Engineer: The target is a DUF488 domain-containing protein from Methanosarcina sp. Ant1.

Target sequence: MLSQTYAANVENIRQSYPNAEFVAVMRDRPLCKYSYREYSLVPSKKLIANYNKSQRTKDDWEQFTLRFLEEMQPHVPSVAILRTAKRAQSKDIFLVSHEGPECGERCHRFLLLDLMSNVAKENGFEIKVIR

Starting nanobody, numbered sequentially: QVQLVESGGGSAQPGGSLRLSCAVSGSTSGFFSLGWFRQAPGKQRELVARIIISSGSTNYADSVKGRFTISRDNGWNTVYLQSNSLKPEDSAVYYCNVVRFNFKLFRLEDYWGQGTQVTVSS

The two are predicted to dock like this:
Amino acid sequence: MLSQTYAANVENIRQSYPNAEFVAVMRDRPLCKYSYREYSLVPSKKLIANYNKSQRTKDDWEQFTLRFLEEMQPHVPSVAILRTAKRAQSKDIFLVSHEGPECGERCHRFLLLDLMSNVAKENGFEIKVIR
Amino acid sequence: QVQLVESGGGSAQPGGSLRLSCAVSGSTSGFFSLGWFRQAPGKQRELVARIIISSGSTNYADSVKGRFTISRDNGWNTVYLQSNSLKPEDSAVYYCNVVRFNFKLFRLEDYWGQGTQVTVSS
Repeated sequence: MLSQTYAANVENIRQSYPNAEFVAVMRDRPLCKYSYREYSLVPSKKLIANYNKSQRTKDDWEQFTLRFLEEMQPHVPSVAILRTAKRAQSKDIFLVSHEGPECGERCHRFLLLDLMSNVAKENGFEIKVIR
Repeated sequence: QVQLVESGGGSAQPGGSLRLSCAVSGSTSGFFSLGWFRQAPGKQRELVARIIISSGSTNYADSVKGRFTISRDNGWNTVYLQSNSLKPEDSAVYYCNVVRFNFKLFRLEDYWGQGTQVTVSS
């Protein structure tokens, strides 16, 4: 199963999912206990800064999304996406970022859920995704 | 809906030049890349040149590097391929391509023109 949370919520999730892997997809070292960090799946500083300085409209989020998709095209992030999707067939995996629930689904951890779901389908398997 | 119309194809002598144009109509919302592909008889369609919209990065097939240049207008309504130092092996149908991201379905979608013939005499 593949899902997401934010760093401040990890310990609450762990109570319900004691065997889950928590994969940090954030630039700063999280203060929570996590399994490992996937630096290649973190948006660039420039991409985050540009969005944070914007009016954060729907169009601004769409531009963030297109830029993030471009940043995920290289081999290293592409392999990390496929590997994580494959592991989610047999493990409970939570993608962890810094942004709390105030952002709604406008966070790269949700884009990664969609990317991993799509890569699974392209490779002939499916994963259970809980947004 | 996106519509693509190529022009500028035709015949050339070896060492000659052609400028291909692609008129792009419809909404440019979600455009990810614009490019040119070609297909010779009995061959698979191959990438010739591509521009990524967000970064402006370009990619060229090794066989055309230094000879072909992809460009576009500021509004992304026209994509060009300047094809210099043409060789007989450049003979193919050339297709304009747009890749658009569908935010509802969360997937990249290809759009193709009908193609324009380029023939370089041997």

Analyst: All structures and binding outcomes here are predictions, with no measurements behind them.

Engineer: What does F31Y do? The binder's F31, in CDR1, only grazes target L66.

Analyst: The mutant is predicted to bind about as well as the starting design, which remains the reference. Y31 grazes L66 too. The added hydroxyl probably matters little because the ring is so loosely engaged.

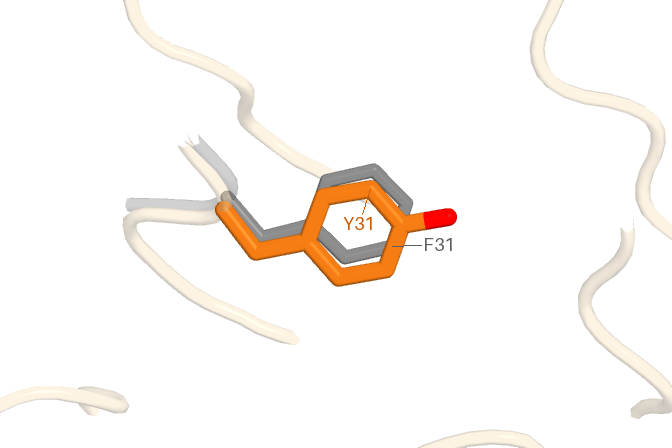
F31Y, with the old side chain in gray and the new in orange; target residues, blue in close-ups, are too distant to appear here. The close-ups each come from a single predicted structure, whose polar contacts are dashed; the discussion ignores those that don't recur across predictions.

Engineer: In CDR2, S55 hydrogen-bonds to target E70. What about S55K?

Analyst: It is predicted to bind more weakly, so S55 stays. No reliable pose emerges. Lysine might seem a natural partner for glutamate, but its long side chain may be unable to reproduce the close hydrogen bond of a small hydroxyl.

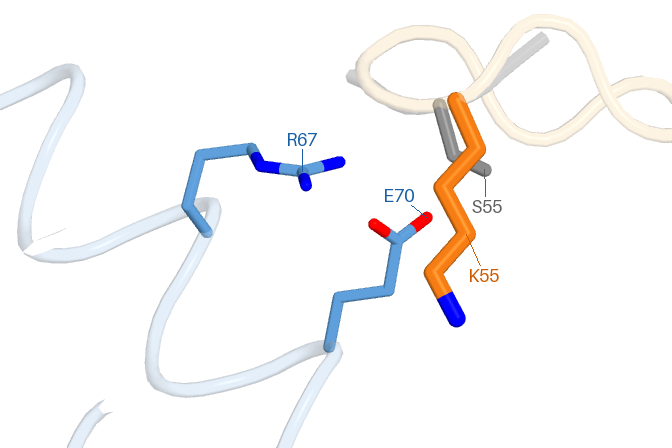
S55K beside target R67 and E70.

Engineer: F32 in CDR1 rests against target L69, E70 and Q73. How does F32V fare?

Analyst: The predicted effect is negative, and the reference stands. The mutant cannot be placed with confidence. Valine is still hydrophobic, but probably too short to cover the stretch of target helix that the ring spans.

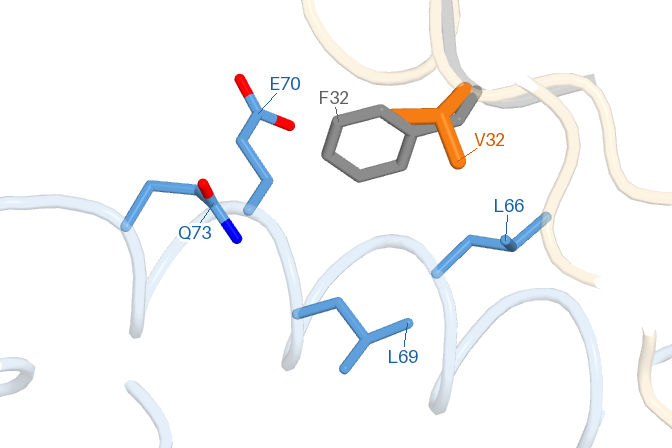
F32V laid onto the reference pose, with target L66, L69, E70 and Q73.

Engineer: And F32S, replacing that same ring against target L69, E70 and Q73?

Analyst: This edit is predicted to destabilize the complex, so we keep F32. The binding geometry is again uncertain. Serine is small and polar, and likely offers little in place of the ring's broad packing surface.

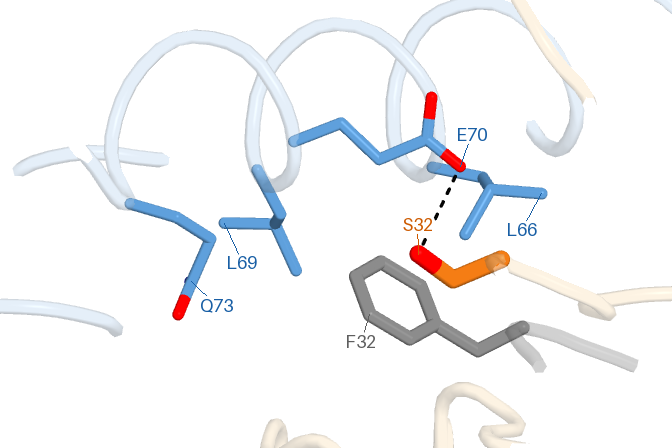
F32S with target L66, L69, E70 and Q73.

Engineer: S29T+F101L changes two loops. S29 in CDR1 brushes target E62, while F101 in CDR3 lies against target L66 and L69. What happens?

Analyst: The pair is predicted to bind worse, and neither edit is kept. There is no dependable pose to inspect. Leucine may cover the two target leucines less fully than phenylalanine, but its effect cannot be separated from that of the new threonine.

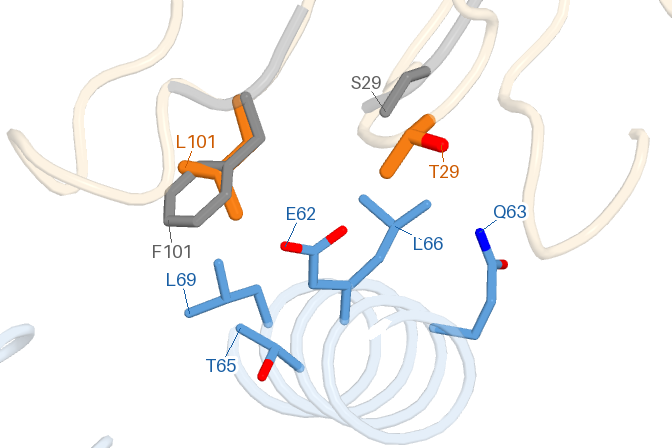
S29T+F101L with target E62, Q63, T65, L66 and L69.

Engineer: I52 in CDR2 presses against target E70. What comes of I52T?

Analyst: This mutant is predicted to bind far more tightly and becomes the reference. T52 still sits against E70, so the contacts alone do not explain the gain. Threonine keeps isoleucine's branched shape while being smaller and more polar, which plausibly makes it a better neighbor for a charged carboxylate.

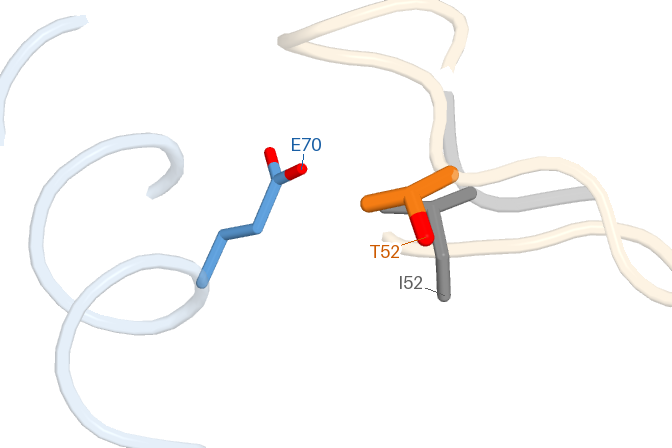
I52T next to target E70.

Engineer: L108 in CDR3 has no consistent contact with the target. What does L108Y do?

Analyst: It is predicted to stabilize the complex, so the reference now carries I52T+L108Y. Y108 makes light contact with target L69 and Q73. The longer aromatic side chain may reach the edge of the patch that binder F32 occupies.

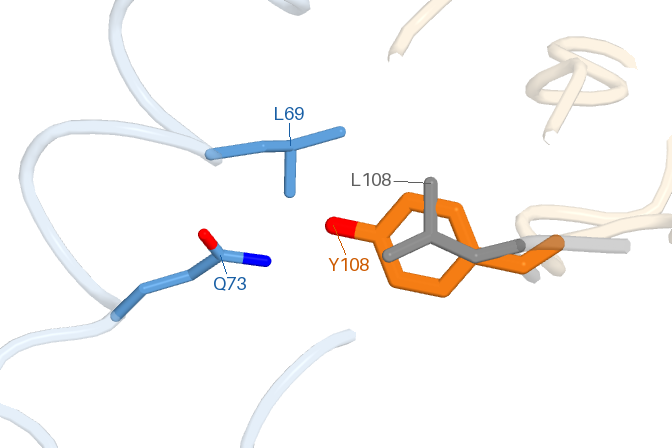
L108Y with target L69 and Q73.

Engineer: What about F32R, at the CDR1 ring that lies across target L69, E70 and Q73?

Analyst: That mutant is predicted to bind much more weakly and is set aside. R32 only skims Q73. CDR2 suffers too: T52 comes away from target E70, S54 stops packing against target R67, and S55 loses its hydrogen bond to E70. Arginine forms no salt bridge with that glutamate, and the wider losses suggest that the ring helps seat the neighboring loop.

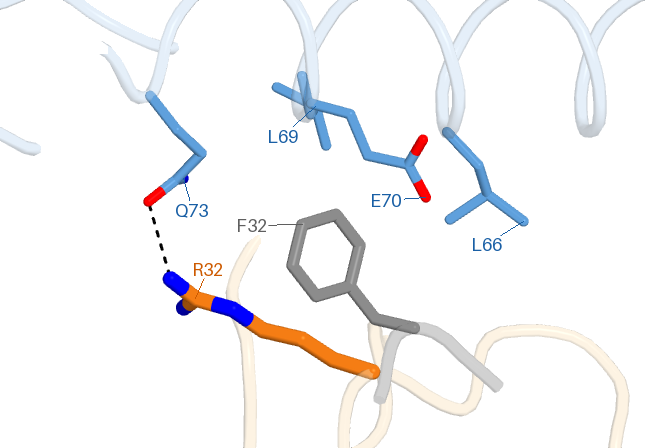
F32R with target L66, L69, E70 and Q73.

Engineer: In CDR3, F103 contacts target E62, T65 and L66. Binder F106 lies against target L69, L111, D114 and L115, with a backbone hydrogen bond to N118. How does F103Y+F106I fare?

Analyst: The predicted effect is strongly negative, so both phenylalanines stay. The mutant has no trustworthy pose. Tyrosine's hydroxyl could be hard to accommodate, or branched isoleucine could fit poorly where a flat ring sits. Either edit, or both, may be responsible.

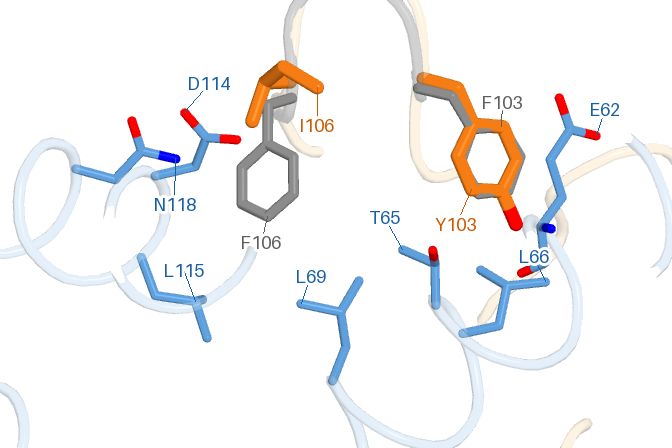
F103Y+F106I laid onto the reference pose, with target E62, T65, L66, L69, D114, L115 and N118.

Engineer: S57 in CDR2 just reaches target E70. What is the effect of S57Y?

Analyst: Predicted binding is essentially unchanged, and the reference keeps serine. Y57 has the same marginal contact with E70. There seems to be room for a ring here, but little for it to engage.

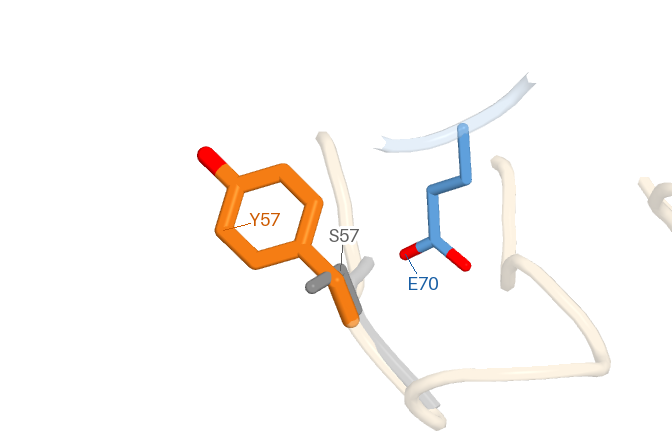
S57Y near target E70.

Engineer: With T52 and Y108 in the binder, what does F32S do? F32 still covers target L69, E70 and Q73.

Analyst: It is predicted to bind worse in this background too, and is dropped. S32 makes no lasting target contact, while binder T52 loses its packing against E70 and S55 its hydrogen bond to it. As with arginine, removing the ring appears to loosen CDR2.

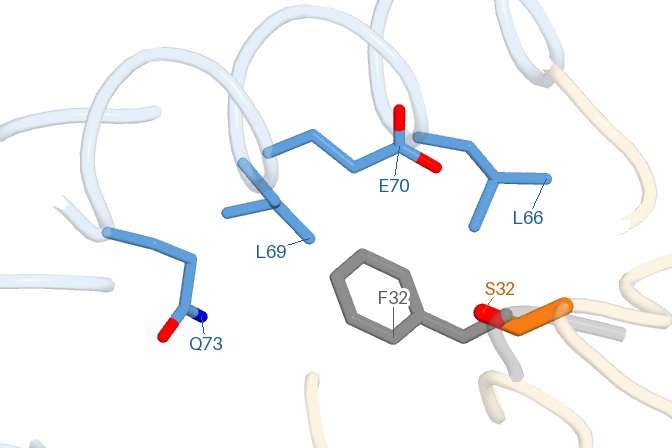
F32S in the binder carrying I52T+L108Y, with target L66, L69, E70 and Q73.

Engineer: Y108 in CDR3 lightly touches target L69 and Q73. What happens with Y108V?

Analyst: The edit is predicted to destabilize the complex greatly, so Y108 stays. No pose is certain enough to interpret. Tyrosine does better here than either leucine or valine, which suggests that reach or aromatic character matters, though its faint contacts do not account for so large a loss.

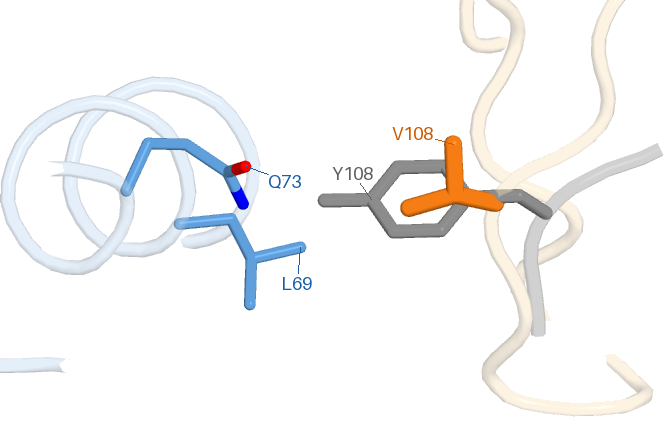
Y108V with target L69 and Q73.

Engineer: How about F106S? This CDR3 ring meets target L69, L111, D114 and L115, and the residue has a backbone hydrogen bond to target N118.

Analyst: The mutant is predicted to bind more weakly, and F106 is retained. S106 keeps the backbone bond and both touches and hydrogen-bonds to D114, but loses the leucines. Elsewhere, binder F101 shifts from target L66 to T65, and binder Y108 settles against L69 and hydrogen-bonds to target Q73. The new polar contacts apparently cannot repay the lost hydrophobic packing.

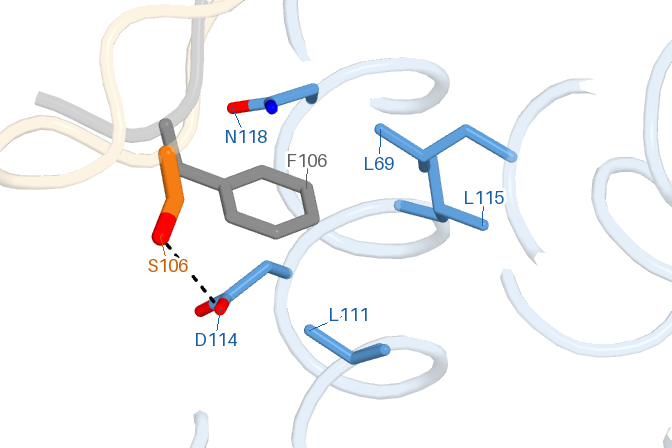
F106S with target L69, L111, D114, L115 and N118.

Engineer: Neither I53 in CDR2 nor D110 in CDR3 keeps up any contact with the target. What does I53T+D110N do?

Analyst: The predicted effect is positive, and both edits join the reference. Neither new side chain engages the target steadily, but binder T52 gains a hydrogen bond to target E70. T53 might adjust its loop, while N110 removes a negative charge from a binder facing several acidic residues. Both ideas are inferences, and neither edit can be credited alone.

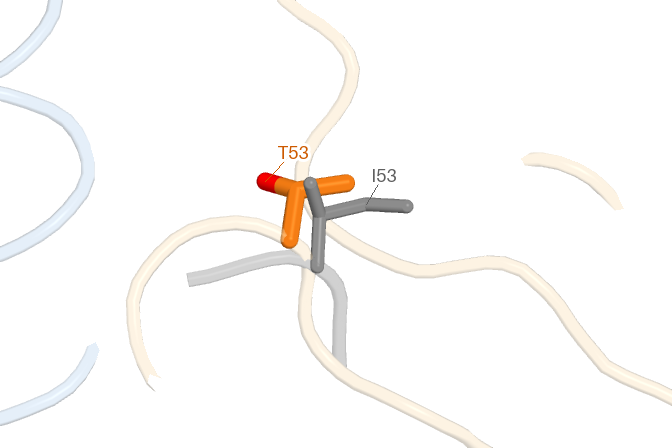
I53T, with no target residue near enough to be drawn.

Engineer: G30 in CDR1 makes glancing contact with target L66. What about G30Y?

Analyst: It is predicted to bind worse, so glycine stays. Y30 lies against target E62 and hydrogen-bonds to it, gains that leave the outcome unexplained. Glycine may allow a loop shape that is costly for a bulkier residue.

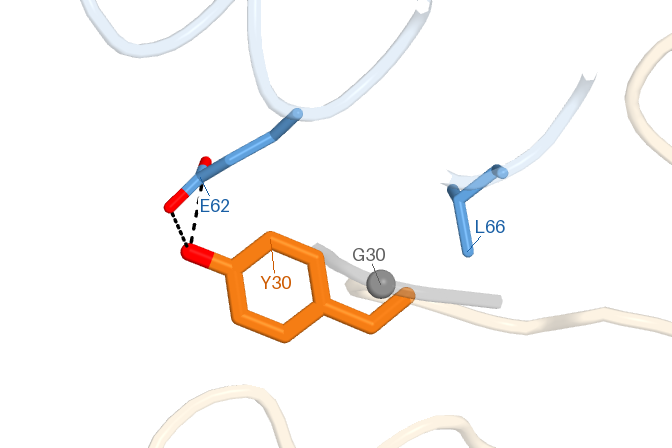
G30Y with target E62 and L66.

Engineer: Which design is best overall?

Analyst: The one carrying I52T+I53T+L108Y+D110N, which is predicted to bind far more tightly than the starting nanobody and has a confidently modelled interface.

Its sequence is: QVQLVESGGGSAQPGGSLRLSCAVSGSTSGFFSLGWFRQAPGKQRELVARITTSSGSTNYADSVKGRFTISRDNGWNTVYLQSNSLKPEDSAVYYCNVVRFNFKLFRYENYWGQGTQVTVSS

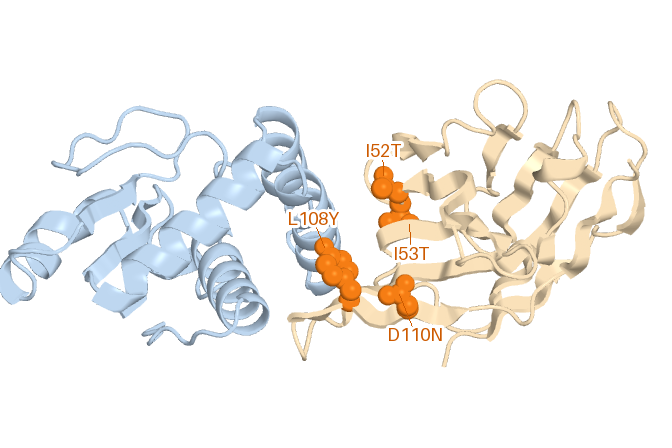
The final complex, with the target in pale blue, the binder in pale orange and the side chains that differ from the start as orange spheres.

Engineer: So what does this target want from a binder?

Analyst: The predictions favor aromatic rings against its leucine-rich helical surface. Binder F32 covers target L66, L69, E70 and Q73, and binder F106 covers target L111, D114 and L115, with a backbone hydrogen bond to N118. Binder F101 meets target L66 and L69, and binder F103 meets target E62, T65 and L66. The case for phenylalanine is clearest at 32 and 106, since 101 and 103 change only alongside other edits. At binder position 108, tyrosine is preferred to leucine or valine.

Around target R67 and E70, the predictions favor small hydroxyl side chains in CDR2. Binder T52, S54 and S55 all hydrogen-bond to E70, while S54 also rests against R67 and S55 hydrogen-bonds to it. Binder T53 and N110 help as a pair, apparently indirectly, and tyrosine at the peripheral positions 31 or 57 makes little difference.

They argue against shrinking the interface rings, putting tyrosine in place of binder G30, or placing a long positive side chain at 32 or 55 merely because target E70 is close. An extra hydrogen bond is no guarantee of better predicted binding, especially when it comes at the cost of a ring covering the target's leucines.